# Fitting an antibody to a charged, partly nonpolar surface

This site on a glyoxalase-like domain-containing protein posed a mixed chemical problem. Glutamates and an arginine lay among tryptophans and small nonpolar residues, so a binder had to cover greasy surface without leaving charged groups stripped of water and unpaired.

Target sequence: MSEQWSLTVDCARPRELAVFWCLALGYVPAAPPEGFATWEAWQTHFKVPEDEWDDGAFIEDPDGVQPGVSFLKVPEPKVVKNRMHFDIRVGGGRQEPSEMRWPQVQAVVDKLVAAGGTLLRVDESNGTPDHLTMADPEGNEFDVL

Starting antibody Fv: VH: EVQLLESGGDLIQPGGSLRLSCAASGVTFSELSLSWVRQAPGKGLEWVSIIKDDGSTYYADSVKGRFTISRDNSKNTLYLQMHSLRAEDTAVYYCARLDYFTGLDVWGKGTTVTVSS VL: DIVMTQSPSFLSASVGDRVTITCRASQGISLDLAWYQQKPGKAPKLLIQAALIPASGVPSRFSGSGSGTEFTLTISSLQPEDFATYYCQQYRKYPLTFGQGTKVEIK

Computed backbone of the complex, before any changes:
Amino acid sequence: MSEQWSLTVDCARPRELAVFWCLALGYVPAAPPEGFATWEAWQTHFKVPEDEWDDGAFIEDPDGVQPGVSFLKVPEPKVVKNRMHFDIRVGGGRQEPSEMRWPQVQAVVDKLVAAGGTLLRVDESNGTPDHLTMADPEGNEFDVL
Amino acid sequence: EVQLLESGGDLIQPGGSLRLSCAASGVTFSELSLSWVRQAPGKGLEWVSIIKDDGSTYYADSVKGRFTISRDNSKNTLYLQMHSLRAEDTAVYYCARLDYFTGLDVWGKGTTVTVSS
Amino acid sequence: DIVMTQSPSFLSASVGDRVTITCRASQGISLDLAWYQQKPGKAPKLLIQAALIPASGVPSRFSGSGSGTEFTLTISSLQPEDFATYYCQQYRKYPLTFGQGTKVEIK
Repeated sequence: MSEQWSLTVDCARPRELAVFWCLALGYVPAAPPEGFATWEAWQTHFKVPEDEWDDGAFIEDPDGVQPGVSFLKVPEPKVVKNRMHFDIRVGGGRQEPSEMRWPQVQAVVDKLVAAGGTLLRVDESNGTPDHLTMADPEGNEFDVL
Repeated sequence: EVQLLESGGDLIQPGGSLRLSCAASGVTFSELSLSWVRQAPGKGLEWVSIIKDDGSTYYADSVKGRFTISRDNSKNTLYLQMHSLRAEDTAVYYCARLDYFTGLDVWGKGTTVTVSS
Repeated sequence: DIVMTQSPSFLSASVGDRVTITCRASQGISLDLAWYQQKPGKAPKLLIQAALIPASGVPSRFSGSGSGTEFTLTISSLQPEDFATYYCQQYRKYPLTFGQGTKVEIK
């Protein structure tokens, strides 16, 4: 029996970063906590000042299968390479023919660049493209494959 | 699931008064931030007013002092009380929910107000 | 007030064309921009939320891009049912403001 888990990403701009990762993962903004119809109602109930409403953001898998991701505002900037990163699998897996997989990978990467991501490099395996390394708008590295 | 339905649109003379209603269903009404948006014939969308879940209200300059937004949580109904109506208030009036993350994500079908002699 | 300016106001295109509509805000609004589609005689419908994220049920041919002051709605391959007027709208500050609209006609 495995434990349940989720991920929190420390960042400078939680709302903006959450929007990027919704696009990257196919996630949606998380439903409000039980007992509230909206996040606005939750924020108001707990008397969160409006200027702090963007200090956190929460996203979830619309199918309810994969773990949620949270974004938390912190004052410290990113200084070094992240020690953990996402692998986003969009091409159906390495067993798929490259001509089927790679166009899907490239389309997702183009979409993410338009959304503020940065393409860092193309990584090859056995002379064929295997994955792309990207950074999100705050410089957090991740792979698209 | 939130559903919104407007009513109360009518033909009225300039200087007259009219109250629009928007019935909400499917959710806890008191937690909604609800807006009126209007569209004059052949024209674009114009935001009119909002009442937020905390009860605060905001108005477009074009209607400030003449229109009052309110709600009755016991009836799950949003109101727009309009006074001193002018020809330029002629429009379809939509009720819409504002979500601070997504924008105006739920819209009603609209109700038509015509101000004409 | 934040003024939203759409371009073009009117556009005629053929089925299968790539269509782009731009929206400029008079001051920075981060990602607090929505795109709406309105068909004749119908209420507006949310199409793109937070500048970038298609709303539920929106076909994949619709995409949004931009942040700050410059935003774009793209229809990658225009379909007959995409004949409509498109509005951008900022929701960062009151008063909420809409662009003037872009009417898309099928050639």

Every structure and effect reported here came from a computational prediction, not a measurement. HC and LC mark the antibody's heavy and light chains, each numbered sequentially.

At the start, the heavy chain met the target mainly between Phe36 and Trp53, while the light chain lay along the target helix bearing Arg15, Glu16 and Val19. This design was the first running best.

## 1. HC Leu32Asn + HC Tyr100Lys

This pair was predicted to impair binding severely. HC Tyr100, in CDR-H3, had rested against target Trp39, Glu40 and Trp53, whereas HC Leu32 only grazed target Thr38. The variant could not be placed reliably and was dropped. Lysine may have been a poor replacement for a ring beside two tryptophans, though its effect was not isolated.

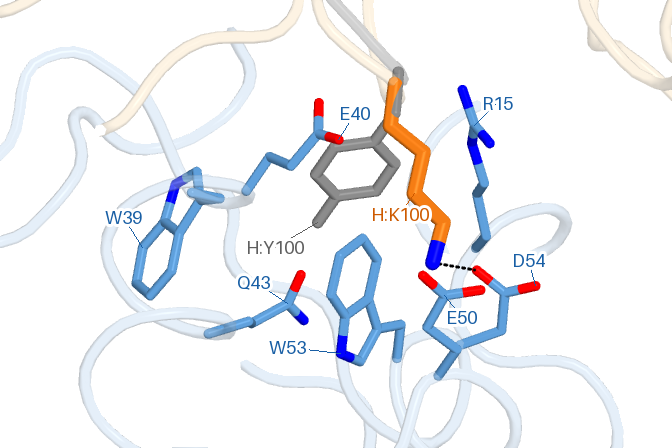
HC Tyr100Lys is shown with the old side chain in gray, the new in orange, and target residues including Trp39, Glu40 and Trp53 in blue. Each close-up shows one of several predicted models, with close polar atoms joined by dashes; the text counts only contacts that most of the models share.

## 2. HC Tyr100Gln + LC Tyr91Phe

Predicted binding was again greatly impaired, and the starting design stayed. Glutamine could hydrogen-bond but lacked the broad face that HC Tyr100 had offered the target tryptophans. In CDR-L3, LC Tyr91, which had just brushed target Arg15, lost its hydroxyl. No dependable arrangement emerged to show new contacts.

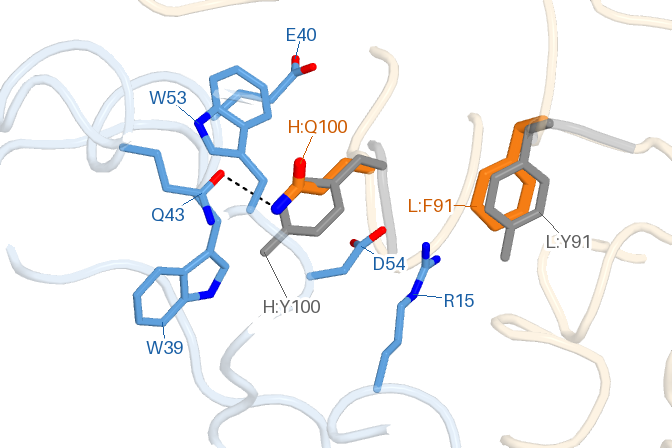
HC Tyr100Gln + LC Tyr91Phe appears with target Arg15, Trp39, Glu40 and Trp53.

## 3. HC Tyr100Asp + LC Asp32Glu

These substitutions were predicted to impair binding sharply and were discarded. Aspartate put a negative charge where the ring had met target Glu40, while glutamate lengthened the CDR-L1 side chain that had formed a salt bridge with target Arg15. Repulsion and a misaligned bridge were both plausible, but the complex was too uncertain to tell.

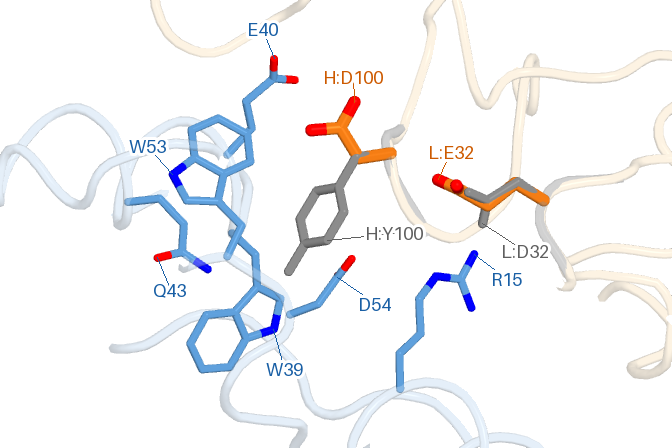
HC Tyr100Asp + LC Asp32Glu is overlaid on the earlier design's pose, near target Arg15, Trp39 and Glu40.

## 4. HC Tyr100Asp + LC Asp32Trp

This combination also heavily impaired modelled binding, leaving the running best unchanged. The HC ring was again missing, and a bulky, neutral indole replaced the partner of target Arg15. No trustworthy pose resulted. Because steps 3 and 4 shared HC Tyr100Asp, they said little about what LC position 32 tolerated.

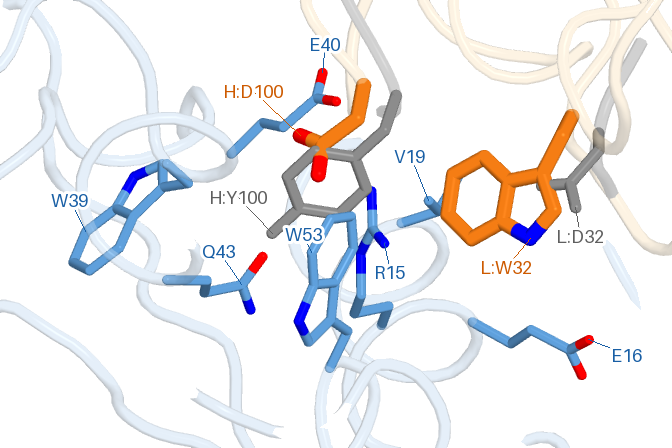
HC Tyr100Asp + LC Asp32Trp is drawn with target Arg15, Glu16, Trp39 and Trp53.

## 5. HC Lys52Tyr + HC Asp53Phe

The two CDR-H2 substitutions were predicted to impair binding strongly and were not kept. HC Lys52 had formed a salt bridge with target Glu50, and HC Asp53 a hydrogen bond with target Thr44. The new rings could not be positioned with confidence, but they probably suited this polar patch poorly.

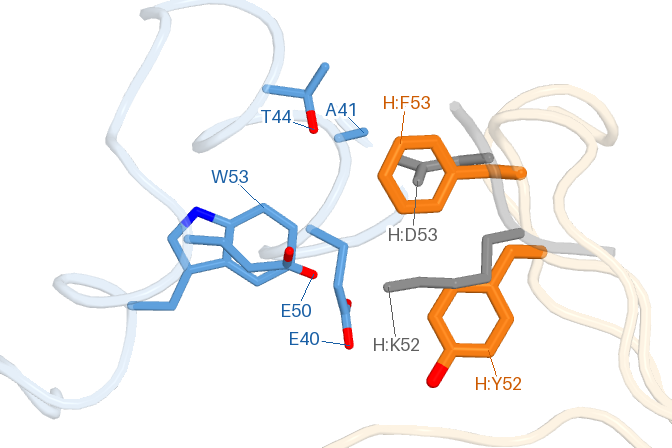
HC Lys52Tyr + HC Asp53Phe is shown beside target Glu40, Thr44 and Glu50.

## 6. HC Lys52Arg + HC Phe101Leu

This pair was predicted to improve binding and became the running best. Where lysine had paired only with target Glu50, HC Arg52 bridged both Glu40 and Glu50, as its broad guanidinium group allows. HC Leu101 kept the backbone hydrogen bond and packing with target Arg15, but traded target Val19 and Pro29 for Trp39. Next door, HC Tyr100 gained a hydrogen bond to target Gln43. The extra charge pairing was an attractive explanation, although either substitution could have contributed.

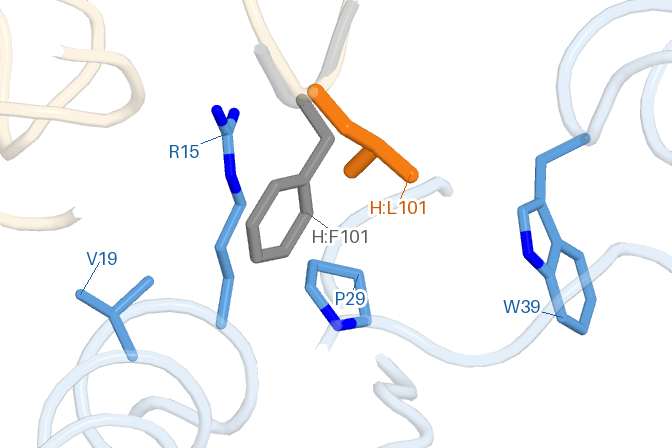
HC Phe101Leu appears among target Arg15, Val19, Pro29 and Trp39.

## 7. LC Ser30Thr + LC Leu52Ile

Against the new running best, this step was predicted to impair binding greatly and was set aside. LC Ser30 had hydrogen-bonded to target Glu16, and LC Leu52, in CDR-L2, had lain against target Val19 and Leu23. Both replacements branch next to the backbone, which might have disturbed the fit against the helix, but no reliable structure was available to check this.

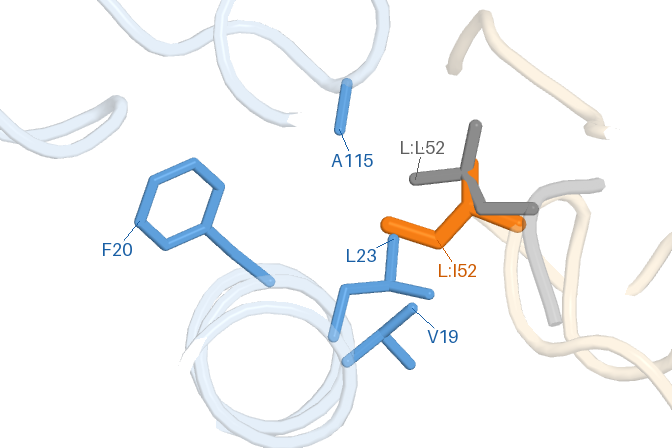
LC Leu52Ile is drawn with target Val19, Phe20, Leu23 and Ala115.

## 8. HC Thr28Asn + LC Asp32Tyr

A large impairment of binding was predicted, so neither substitution was retained. HC Thr28 had only skimmed target Ala37, whereas LC Asp32 had supplied the countercharge for target Arg15. Losing that salt bridge seemed the likelier cause, though the variant's placement was unresolved.

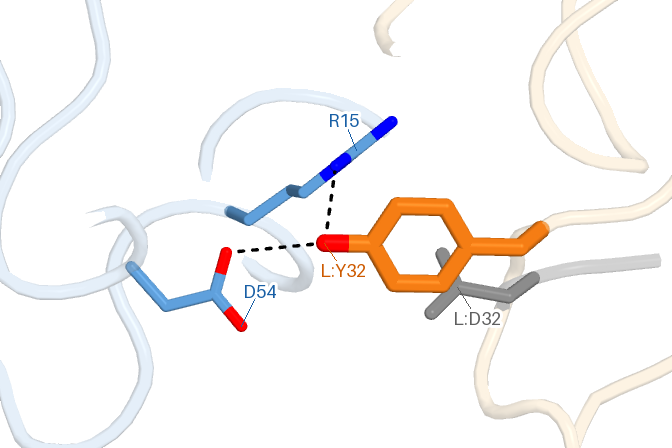
LC Asp32Tyr is shown with target Arg15 and Asp54.

## 9. HC Glu31Asp + HC Arg52Lys

Together these were predicted to impair binding severely, and the step 6 design stood. HC Glu31, in CDR-H1, had hydrogen-bonded to the backbone of target Ala37 and nestled against Ala37 and Ala41. Aspartate may have been too short for this, while restoring lysine may have cost the bridge to target Glu40. Both charges were conserved, yet no convincing complex emerged.

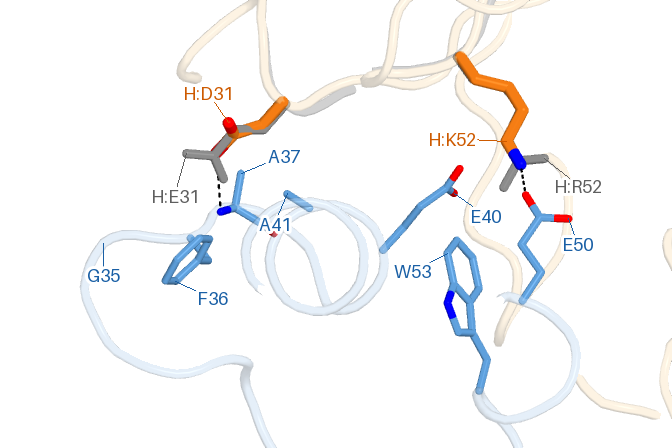
HC Glu31Asp + HC Arg52Lys appears with target Ala37, Glu40, Ala41 and Glu50.

## 10. HC Leu32Ile + LC Ser30Arg

Computed binding was strongly impaired, and the pair was dropped. HC Leu32 had been marginal to the interface, while LC Ser30 had bonded to target Glu16. Arginine could in principle pair with that glutamate, but may have been too long for a spot that suited serine. The pose was too doubtful to settle the question.

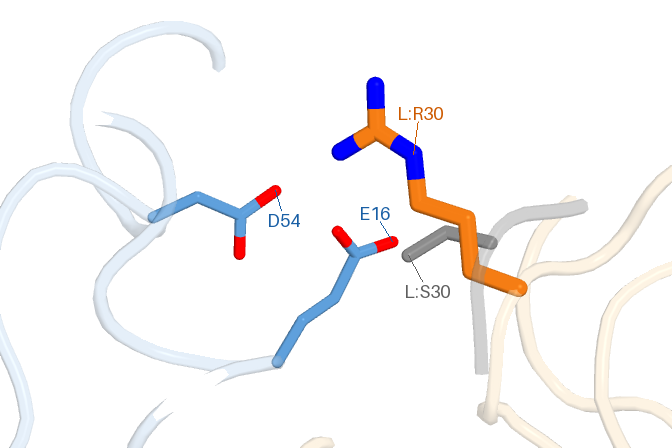
LC Ser30Arg is drawn with target Glu16 and Asp54.

## 11. HC Arg52Tyr + LC Leu31Ala

This step was predicted to impair binding by a wide margin and was not carried forward. Tyrosine removed the charge that had engaged target Glu40 and Glu50, and alanine removed most of the side chain that had covered target Glu16 and Val19. Either loss might explain why the antibody found no clear position.

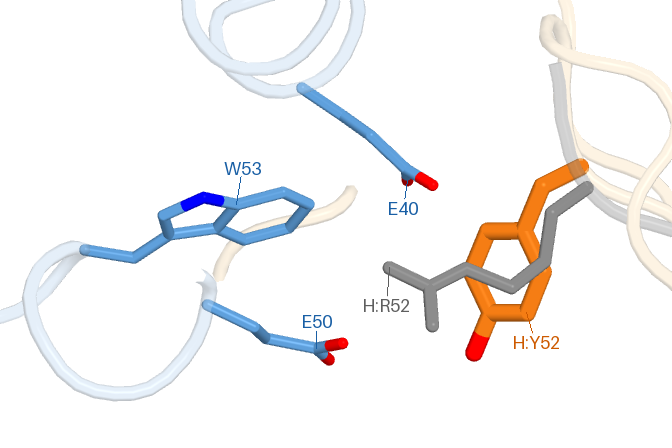
HC Arg52Tyr is superimposed on the earlier design's pose, with target Glu40, Glu50 and Trp53.

## 12. LC Ser30Asn + LC Ile53Tyr

The prediction was for greatly impaired binding, so the running best held. LC Ile53 had fitted against target Val19 and Cys22, where a rigid aromatic ring may have been too bulky. Asparagine changed the reach of the group that had bonded to target Glu16. The new contacts could not be established.

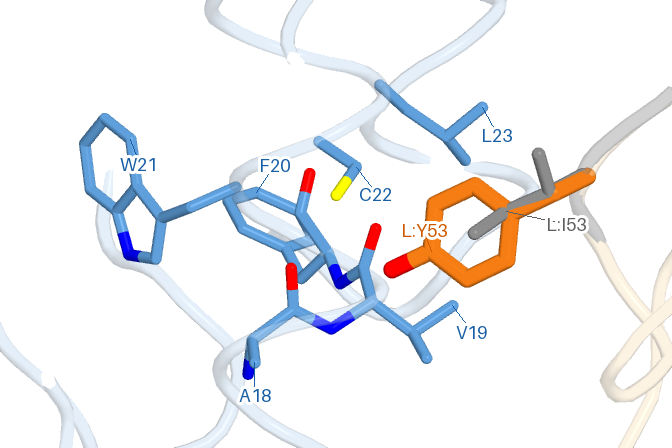
LC Ile53Tyr is laid onto the earlier design's pose, beside target Val19, Cys22 and Leu23.

## 13. HC Thr102Leu + LC Tyr91Phe

These substitutions were predicted to impair binding sharply and were rejected. HC Thr102 had made no consistent contact, and leucine only brushed target Pro29. LC Phe91 lost the tyrosine's faint contact with target Arg15, while HC Asp53 gained a hydrogen bond to the backbone of target Ala41. Such small shifts did not explain so large an effect.

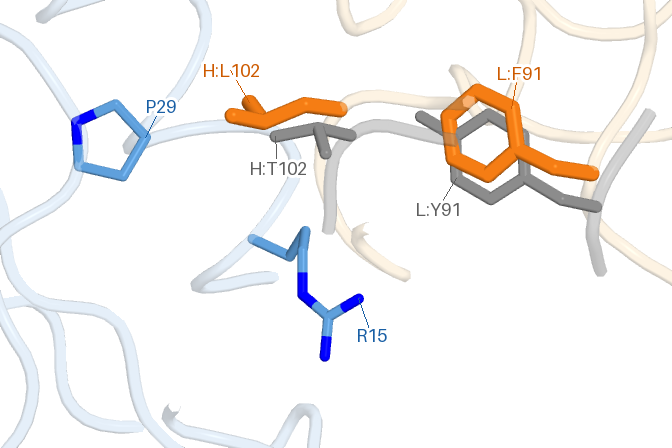
HC Thr102Leu + LC Tyr91Phe is shown with target Arg15 and Pro29.

## 14. HC Leu101Gln + LC Ile53Met

This pair was predicted to improve binding, and both substitutions entered the running best. LC Met53 retained the contacts with target Val19 and Cys22 and also reached Pro29, plausibly because methionine is longer and more flexible than isoleucine. HC Gln101 gave up leucine's packing against target Arg15 and Trp39 but kept the backbone hydrogen bond to Arg15. Elsewhere, HC Glu31 gained a hydrogen bond to the backbone of target Thr38. Neither substitution could be credited alone.

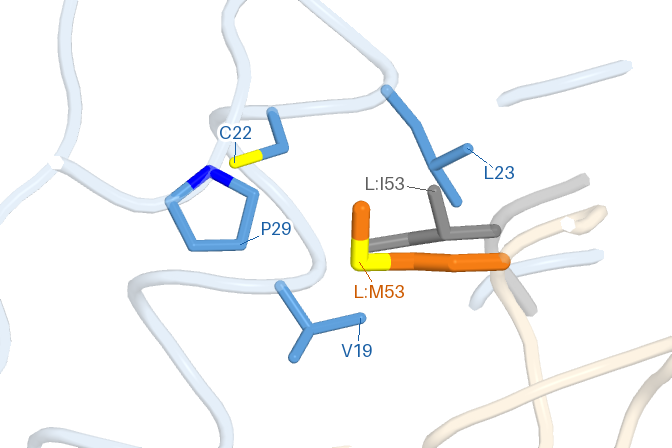
LC Ile53Met appears with target Val19, Cys22, Leu23 and Pro29.

## The resulting design

The overall best came from step 14 and differed from the start by HC Lys52Arg + HC Phe101Gln + LC Ile53Met. Together these were predicted to improve binding greatly, with moderate confidence in the modelled interface.

Final sequence: VH: EVQLLESGGDLIQPGGSLRLSCAASGVTFSELSLSWVRQAPGKGLEWVSIIRDDGSTYYADSVKGRFTISRDNSKNTLYLQMHSLRAEDTAVYYCARLDYQTGLDVWGKGTTVTVSS VL: DIVMTQSPSFLSASVGDRVTITCRASQGISLDLAWYQQKPGKAPKLLIQAALMPASGVPSRFSGSGSGTEFTLTISSLQPEDFATYYCQQYRKYPLTFGQGTKVEIK

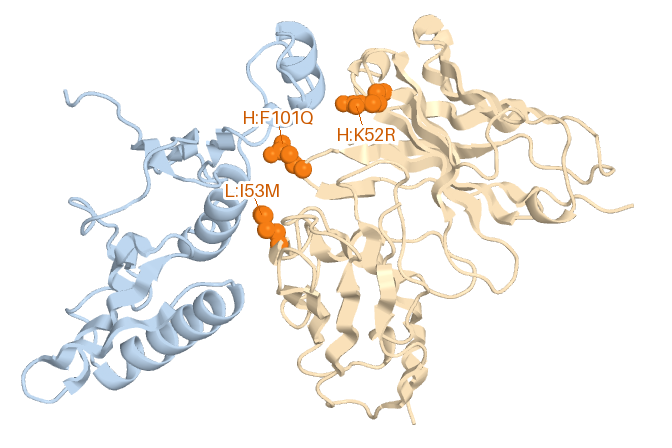
The whole final complex shows the target in pale blue and the binder in pale orange, with side chains that differ from the start as orange spheres.

## What this target wants from a binder

The predictions favored matched charges: arginine at HC 52 for target Glu40 and Glu50, and aspartate at LC 32 for target Arg15. The better designs also kept HC Tyr100 against the target tryptophans, HC Glu31 along the target loop at Ala37 and Thr38, and short hydrogen-bonding side chains at HC 53 and LC 30.

Around target Val19, they favored aliphatic side chains, with leucines at LC 31 and 52 and methionine at LC 53. HC 101 accepted phenylalanine, leucine or glutamine, probably because its hydrogen bond came from the backbone.

Changes to avoid, as far as paired substitutions could show, included replacing HC Tyr100, enlarging LC Ser30, and putting aromatic rings at HC 52, HC 53, LC 32 or LC 53. Even conservative pairs brought large predicted losses, suggesting that length and branching mattered alongside charge.